# Designing a minibinder against a bacterial PNKP phosphatase domain

The target is a bacterial protein containing a polynucleotide kinase (PNKP) phosphatase domain: MSNDKQKAIIVDLDGTLCDSSHRKHFVETDGKKDWNKFYDGMVDDPINQWCYDIISTVGYYIIFVTGRPSKYRKMTHDWLKKHTIYDSSNSILLMRPNENFEKDSIIKERLYKEEIKPRFDIQFCIDDRKQVVDMWRSNGLVCLQCAEGNF

The starting binder is a 72-residue helical miniprotein: SEDEADTAELIQDAKNLLMTIADLDEPTEETDEMAKIALSYLNALEAGKIPTKGQRASVRARLEEMVRRLDQ

Here is the predicted structure of the unmutated complex.
Amino acid sequence: MSNDKQKAIIVDLDGTLCDSSHRKHFVETDGKKDWNKFYDGMVDDPINQWCYDIISTVGYYIIFVTGRPSKYRKMTHDWLKKHTIYDSSNSILLMRPNENFEKDSIIKERLYKEEIKPRFDIQFCIDDRKQVVDMWRSNGLVCLQCAEGNF
Amino acid sequence: SEDEADTAELIQDAKNLLMTIADLDEPTEETDEMAKIALSYLNALEAGKIPTKGQRASVRARLEEMVRRLDQ
């Protein structure tokens, strides 16, 4: 088997590298959710140190794959630059297209098949959401499921 | 203008509802149908095809009904 593709790992943001727990109330309350406030709060996310310790130690190229709409690309990029060693030289950031309202597992699988699988030899994934973890595993990938929430 | 502000608010309400539906752990045929209707409203609003206050009030009432339905 020839596997000349660059070795990489797939890393989720909300609930994985980024601690989104302080903003989850905007979308977990009864009644009208407020997704704008949920996403706007990402500027104040603590980093989940356990995740950063793992990914920075193993030393693979990082593919960040997030259900965040791409209009938040600058905010997400700025957060990564502030809190981590990752930028465009050692990682890529793949996001939900604006105005695409499909569930996360569908979006992330499309990104995998179209942008990741042809170019990268994925060593493992880290993700918190069961639907997405199941999707990674159904594509033959090892996925480390972290707990939902405060990571 | 007042019409432009009202349309912009309704666009944000439709997007907010669509993300809420997209985030459901266990979607149903009913929630899938809600998403189709809300997306149709969003597309029409963005295309300027819902220009009158009465038409927008009807869309708002429908979106609000969907929010109530999701809480059940």
């Amino acid at each position: 088997m020839s596997n000349d593709k660059q070795k990489a790992i797939i890393v989720d943001l909300d609930g994985t590298l980024c601690d989104s727990s302080h903003r989850k109330h905007f979308v977990e309350t009864d009644g009208k959710k407020d997704w704008n406030k949920f996403y706007d709060g990402m500027v104040d996310d603590p980093i989940n140190q356990w995740c950063y310790d793992i990914i920075s130690t193993v030393g693979y190229y990082i593919i960040f794959v997030t259900g965040r709409p791409s209009k938040y690309r600058k905010m997400t990029h700025d957060w990564l630059k502030k809190h981590t060693i990752y930028d465009s030289s050692n990682s890529i950031l793949l996001m939900r297209p604006n105005e695409n309202f499909e569930k996360d597992s569908i979006i992330k699988e499309r990104l995998y098949k179209e942008e990741i699988k042809p170019r990268f030899d994925i060593q493992f994934c880290i993700d918190d959401r069961k639907q997405v973890v199941d999707m990674w595993r159904s594509n033959g990938l090892v996925c480390l499921q972290c707990a939902e929430g405060n990571f | 203008s007042e019409d432009e502000a009202d349309t912009a608010e309704l666009i944000q309400d439709a997007k907010n509802l669509l993300m809420t539906i997209a985030d459901l752990d266990e979607p149903t045929e009913e929630t899938d149908e809600m998403a189709k209707i809300a997306l149709s409203y969003l597309n029409a609003l963005e295309a300027g095809k819902i220009p009158t206050k009465g038409q927008r009030a009807s869309v708002r009432a429908r979106l609000e009904e969907m929010v109530r339905r999701l809480d059940q």

On the target, the site runs from the D30–D34 loop past W35 and N36, across E99 and F101, to R129 and its neighbors. The binder meets it mainly through helix 1, with support from the following loop and helices 2 and 3. All structures and binding changes here come from computer prediction, and none has been measured in the lab.

Each candidate is compared with the parent sequence, meaning the best design so far. Changes always refer to the binder.

## 1. M19Q/D25Q/D71F

The binder's M19, in helix 1, lies against target W35 and F101. Its loop residue D25 pairs with target R129, and D71 in helix 3 hydrogen-bonds to the backbone of target G31. What happens when all three are replaced?

Computed binding goes down sharply. Q19 still meets both rings and F71 rests on target D30, G31 and K33, but Q25 forms no salt bridge. The lost charge pair and a polar amide between aromatic rings are both plausible costs.

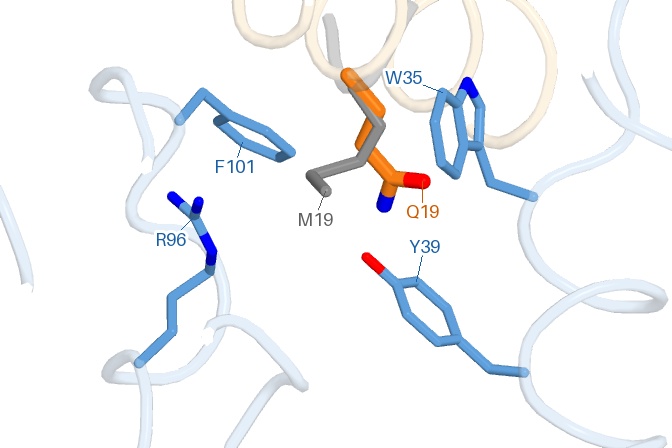
M19Q beside target W35 and F101, with the old side chain in gray, the new one in orange and target residues in blue. The close-ups each come from a single predicted structure, whose polar contacts are dashed; the discussion ignores those that don't recur across predictions.

## 2. D13E/M19V/E46S

Binder D13 pairs with target K32, M19 touches the two rings, and E46 in helix 2 sits near the like-charged target E99. How do a longer acid, a shorter hydrophobe and a serine fare?

Computed binding goes down. E13 keeps the salt bridge and S46 makes no lasting contact. V19 reaches both rings, but binder A22 loses target F101, so valine may fill this space less well than methionine.

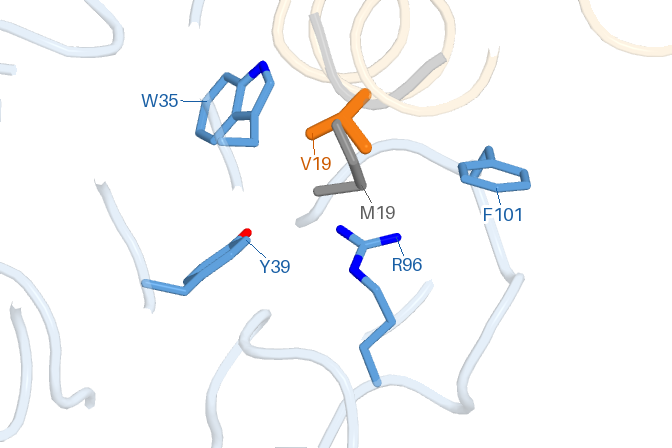
M19V with target W35, Y39, R96 and F101.

## 3. T20V

Binder T20, in helix 1, leans on target K33 and hydrogen-bonds to W35. Valine has nearly the same shape, with a methyl in place of the hydroxyl. Does the difference matter?

Computed binding goes down steeply, and the binder can no longer be placed reliably. Since this is the only change, the hydroxyl's bond to target W35 is probably an important anchor.

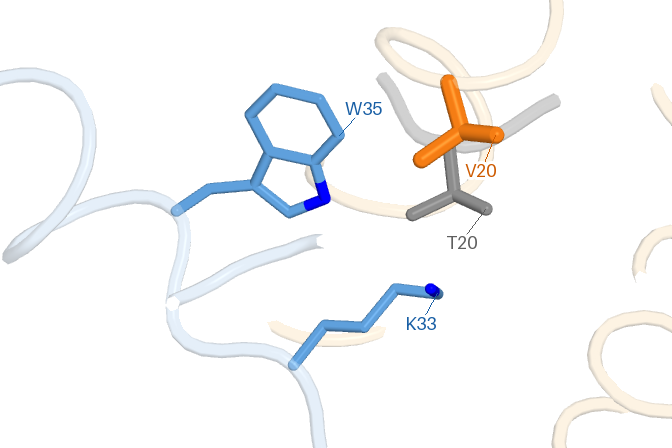
T20V with target K33 and W35.

## 4. L18M/D71Y

Binder L18 rests on target F101, while D71 bonds to the backbone of target G31 despite the nearby acid D30. What do methionine and tyrosine do here?

The pair sends computed binding down. M18 keeps its contact and Y71 lies along the target loop, but the G31 hydrogen bond disappears, as does binder V67's contact with that glycine. Ring packing may be a poor substitute for the polar bond.

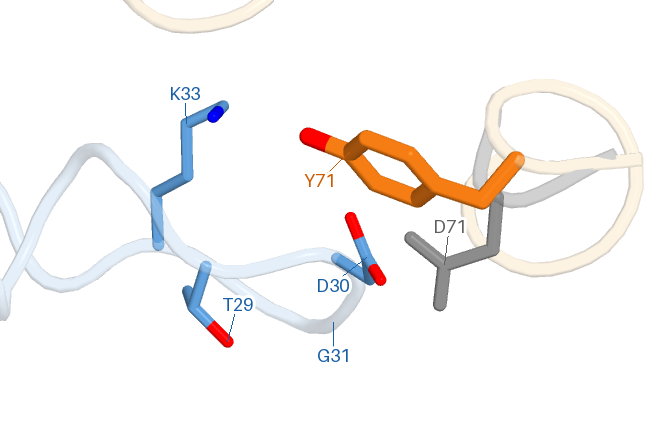
D71Y with target D30, G31 and K33.

## 5. K15R/M19P

Binder K15 pairs with target E99 and lies on F101, which M19 also touches one turn later. How does helix 1 respond to arginine and proline?

Computed binding goes far down, with no trustworthy pose. Arginine preserves the charge, so the likelier cause is proline, which lacks a backbone NH and tends to kink helices.

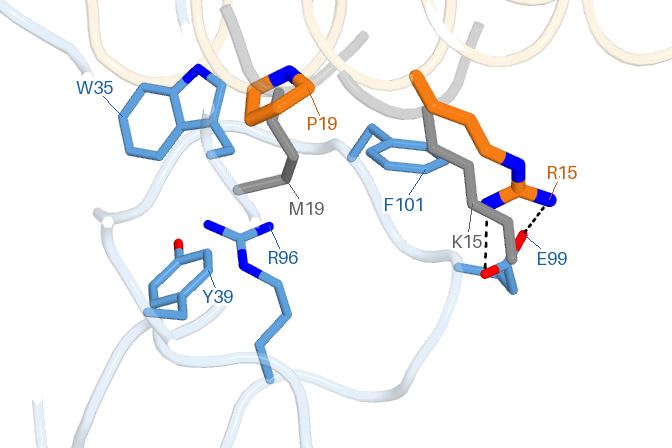
K15R and M19P with target W35, E99 and F101.

## 6. D23T

At the end of helix 1, binder D23 touches target W35 and holds R129 by both a salt bridge and a backbone hydrogen bond. What follows from a neutral threonine?

Computed binding goes up, and this candidate becomes the parent sequence. T23 loses the salt bridge but keeps the other contacts. Binder E9 now pairs with target K32, and binder N16 gains contacts with target K33 and W35, although binder A22 leaves target F101. A small, uncharged side chain may sit more comfortably against the tryptophan.

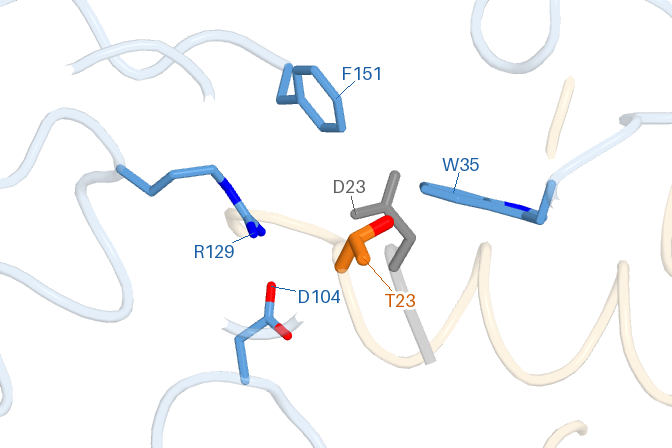
D23T with target W35, D104 and R129.

## 7. L24M

Binder L24, in the loop after helix 1, uses its backbone to hydrogen-bond to target Q131. Will methionine make a difference?

Computed binding holds about level, and the parent sequence stays. M24 keeps that bond and adds one to target R129. Both use its backbone, which may explain why this swap matters little.

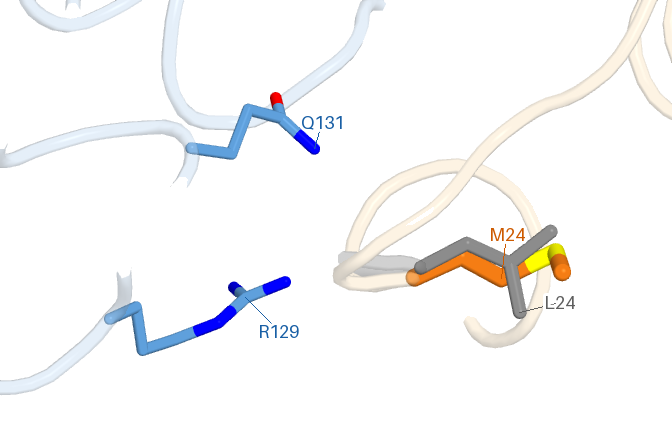
L24M with target R129 and Q131.

## 8. T23L

Binder T23 touches target W35 and bonds to R129 through its backbone. What does a larger hydrophobe do?

With leucine, computed binding goes down. L23 reaches further, onto target D104, R129 and F151, while binder E9 loses its pairing with target K32. The bulk may crowd charged groups and nudge the helix, so more contact need not mean a better fit.

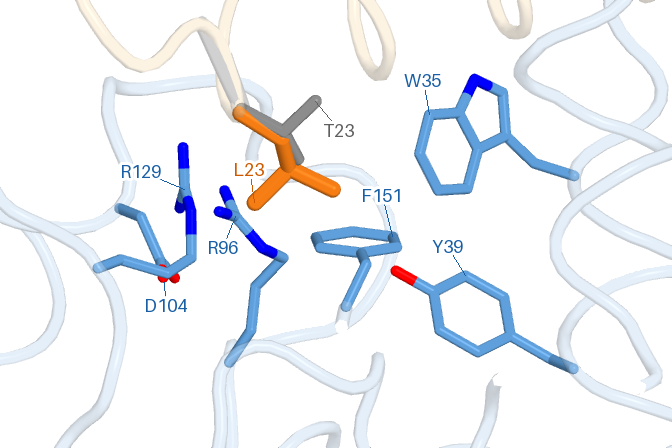
T23L with target W35, D104, R129 and F151.

## 9. M19F/T20L

Binder M19 now touches target R96 as well as W35 and F101, and T20 bonds to W35. How do phenylalanine and leucine compare?

Computed binding goes down heavily. F19 trades target R96 for P69, and L20 touches only target K33. The missing hydroxyl echoes T20V and could explain the loss, though the ring may contribute.

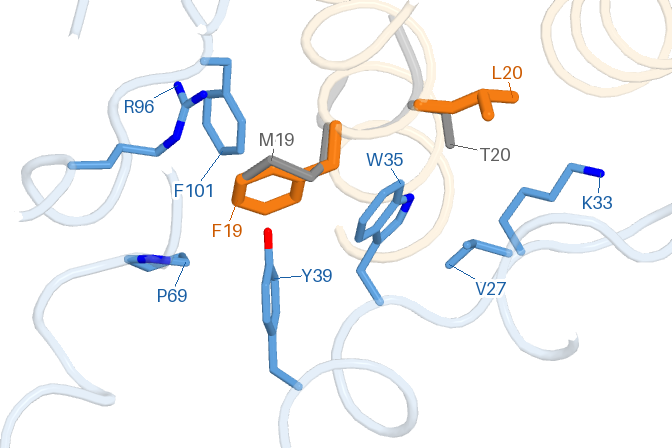
M19F and T20L with target K33, W35, P69 and F101.

## 10. M19Y/T23A/E46K

Binder M19 and T23 both rest on target W35, and E46 faces target E99. What comes of a ring, a trimmed side chain and a reversed charge?

Together they take computed binding down. K46 pairs with target E99 and A23 keeps threonine's contacts, but Y19 exchanges target R96 for P69. Binder E9, N16 and A22 each lose a contact, suggesting that helix 1 sits less well.

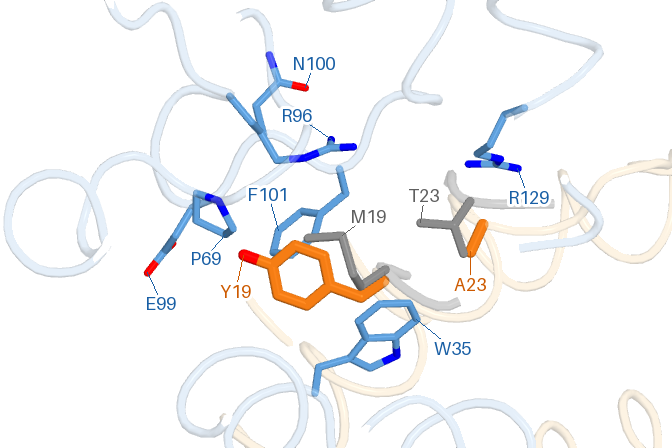
M19Y and T23A with target W35, R96, F101 and R129.

## 11. N16D/R69K

Binder N16, in helix 1, touches target K33 and W35 and hydrogen-bonds to their backbones. Binder R69, in helix 3, has no regular partner on the target. Where do an acid and a lysine lead?

Computed binding goes up, and both changes enter the parent sequence. D16 keeps its bonds to target W35, though it lies near the acid D34, and K69 stays clear of the interface. Binder L24 gains a backbone bond to target R129, while binder Q12 loses its bond to target N36. Aspartate may suit this lysine-rich loop, but the two changes cannot be credited separately.

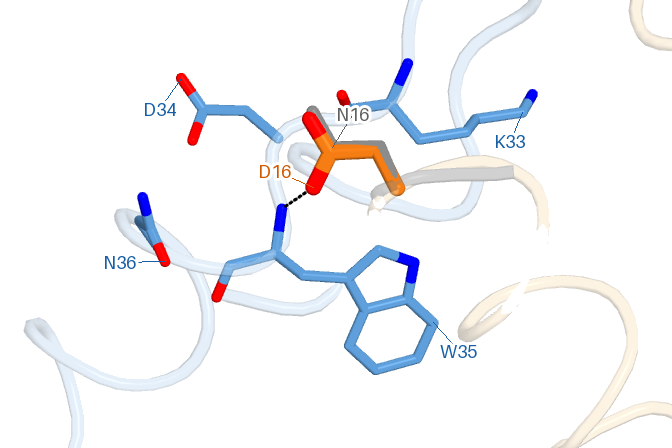
N16D with target K33, D34 and W35.

## 12. Q12W/D25H

Binder Q12 now only grazes target N36, and D25 pairs with target R129. What do two aromatic side chains bring?

Computed binding goes down a long way. W12 hardly engages. H25 bonds to the backbones of target K130, Q131 and E148, but both its predecessor's salt bridge and binder L24's bond to target R129 are gone. The new bonds apparently fail to compensate.

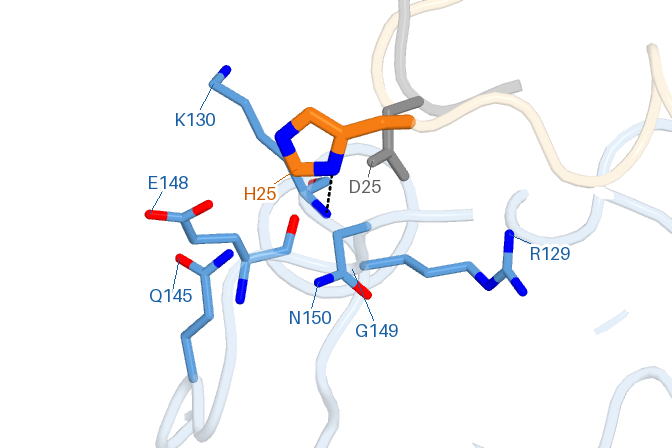
D25H with target R129, K130 and E148.

## 13. E9Q/K15V/T23D

Binder E9 now just brushes target K32, K15 pairs with target E99, and T23 lies on target W35. What if two charges are removed and the original aspartate returns?

The result is that computed binding goes down. D23 regains its salt bridge to target R129, Q9 remains marginal, and V15 touches target F101 without pairing with E99. That missing pair and the reversal of D23T may both count.

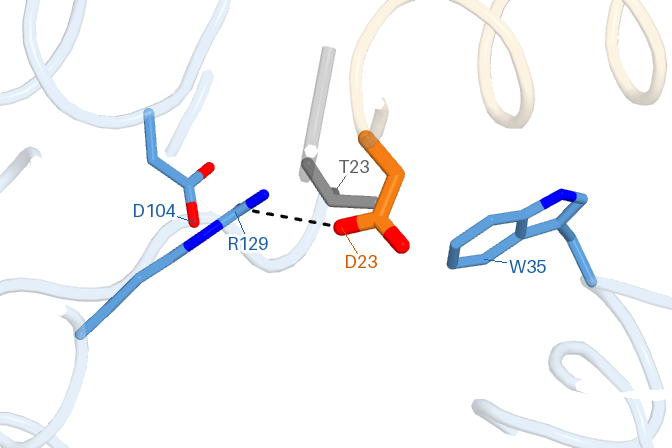
T23D with target W35, D104 and R129.

## 14. Q12N/D25E

Binder Q12 skims target N36, and D25 pairs with target R129. How does shortening one and lengthening the other play out?

Computed binding goes down. Yet N12 hydrogen-bonds to target N36, and E25 keeps the salt bridge while adding bonds to the backbones of target K130 and Q131. The contacts do not explain this loss.

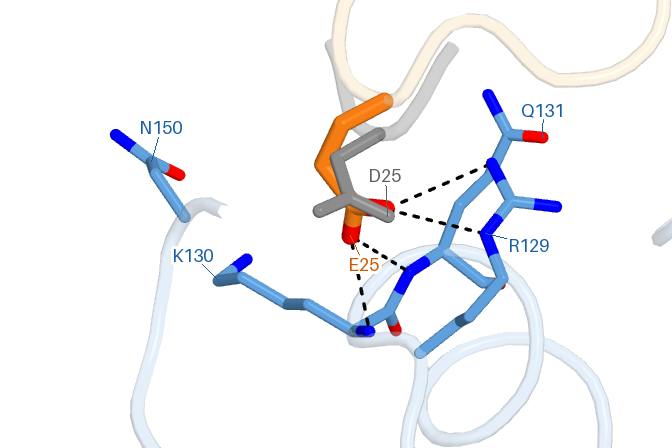
D25E with target R129, K130 and Q131.

## 15. K15E

Binder K15 offers its charge to target E99 and its aliphatic stem to F101. What does reversing the charge do?

Computed binding goes down sharply. E15 has no stable contact, and the binder shifts on the target. Repulsion from target E99 in place of attraction is the likely reason.

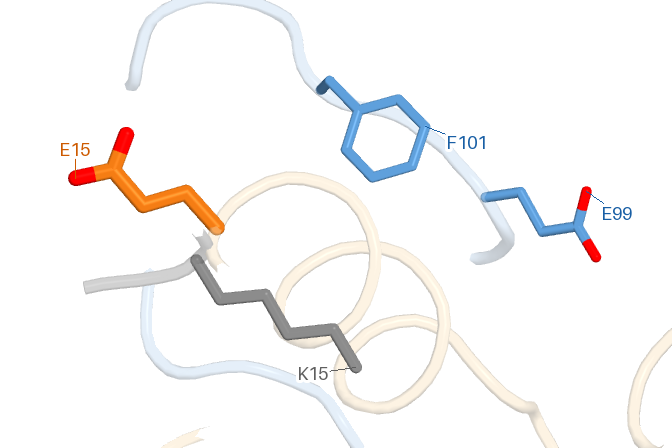
K15E with target E99 and F101.

## 16. M19R/E65A

Binder M19 sits among target W35, R96 and F101, while E65 in helix 3 makes no lasting contact. How do arginine and alanine fare?

Here computed binding goes far down. R19 keeps both rings and bonds to target N36, but it loses R96 and approaches the positive target K71. A65 stays off the interface, so a charge in this basic neighborhood is the likelier problem.

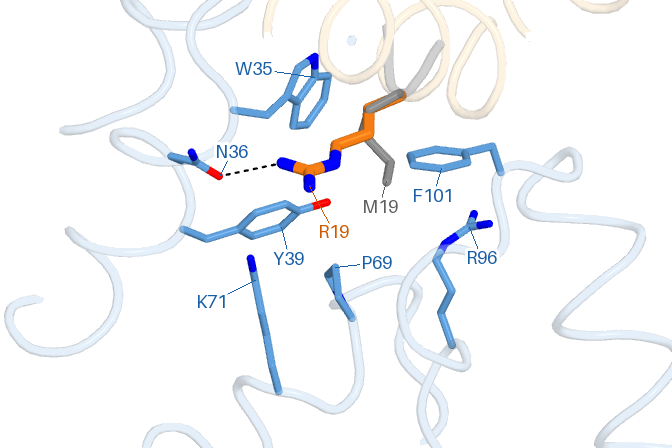
M19R with target W35, N36, K71 and F101.

## 17. K15I/D25Y/V67D

Binder K15 and D25 pair with target E99 and R129, and V67 in helix 3 rests on target G31. What happens with two uncharged replacements and a new acid?

Computed binding goes down. I15 retains target F101, Y25 makes a backbone bond to target K103, and D67 scarcely reaches target K32. Losing both salt bridges probably outweighs these contacts.

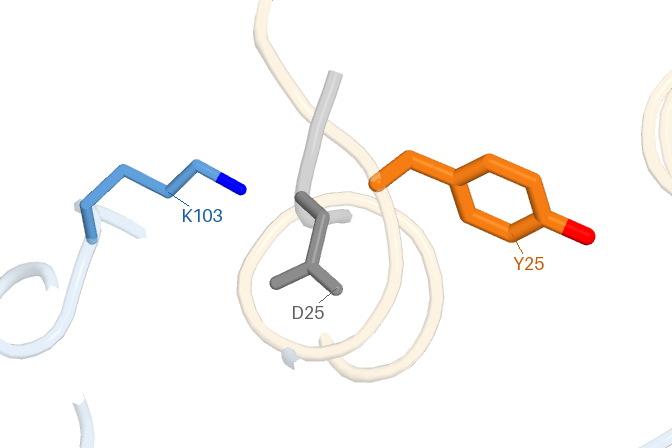
D25Y near target K103, with the old binder laid onto the new pose.

## 18. L24F/D71N

Binder L24's backbone bonds to target R129. Binder D71 bonds to target G31 and now also pairs with K33. What do a ring and a neutral amide do?

Computed binding goes down steeply. F24 bonds to target Q131 instead, N71 has hydrogen bonds to target D30 and K33 but no salt bridge, and binder V67 leaves target G31. Either change could be loosening its end of the interface.

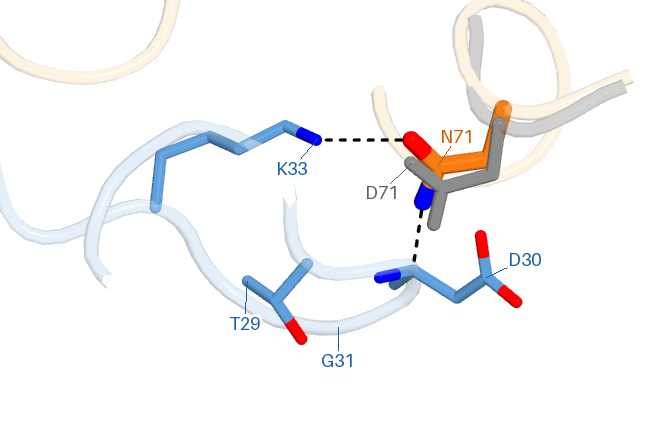
D71N with target D30, G31 and K33.

## 19. T20S/Y41L/E46K

Binder T20 touches target K33 and bonds to W35. In helix 2, Y41 has no steady partner and E46 faces target E99. What do serine, leucine and lysine make of these positions?

Computed binding goes up, and all three changes are kept. S20 preserves the hydrogen bond and packs against target W35, K46 turns a repulsion into a salt bridge, and L41 stays off the interface. Binder D25 also gains contact with target N150. Keeping the hydroxyl while matching the charge is a plausible explanation, but no change is isolated, and E46K also appeared in a losing candidate.

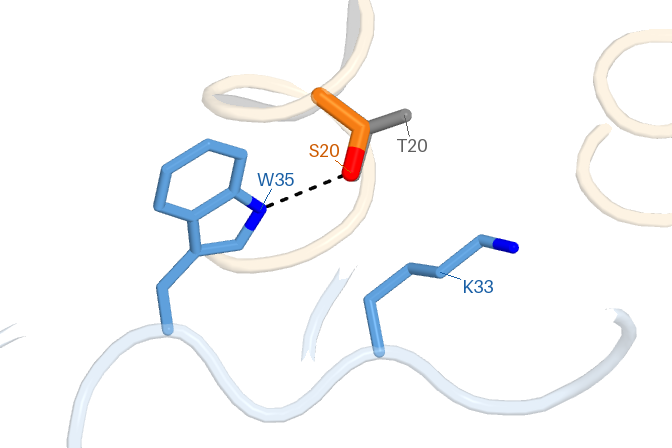
T20S with target K33 and W35.

## What this target wants

The best design carries N16D/T20S/D23T/Y41L/E46K/R69K, and its computed binding is far above that of the start, with a confidently predicted interface.

Its sequence is: SEDEADTAELIQDAKDLLMSIATLDEPTEETDEMAKIALSLLNALKAGKIPTKGQRASVRARLEEMVRKLDQ

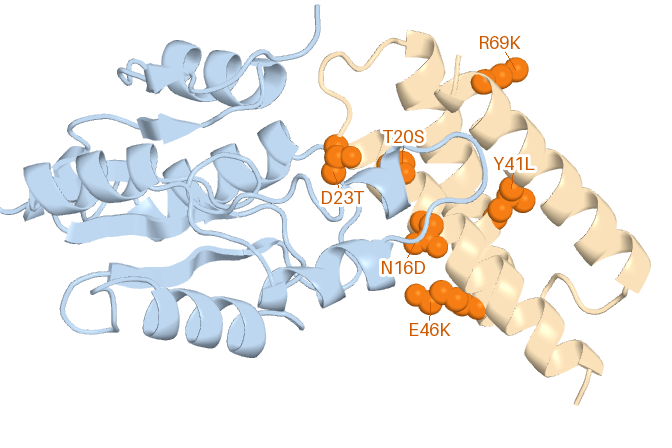
The final complex, with the target in pale blue, the binder in pale orange and side chains that differ from the start as orange spheres.

The predictions favor a binder whose first helix covers target W35 and F101. Flexible, nonpolar M19 bridges the rings, supported by L18 and L42 on F101. Around target W35, the binder does best with D16 bonding to the backbone, a small hydroxyl side chain at 20 and a compact, neutral threonine at 23.

Around this center, the predictions favor matched charges. Binder K15 and K46 face target E99, binder D25 faces target R129, and binder E9, D13 and D71 meet target K32 and K33. Binder D32 also pairs with target K103. The evidence is most direct for positions 15, 20 and 23, which were changed alone.

The changes to avoid are an acid at 15, loss of the hydroxyl at 20, and bulk or an acid at 23. Every replacement of M19, D25 or D71 also came with lower computed binding, though always alongside other changes. Added contacts alone are a poor guide against this target.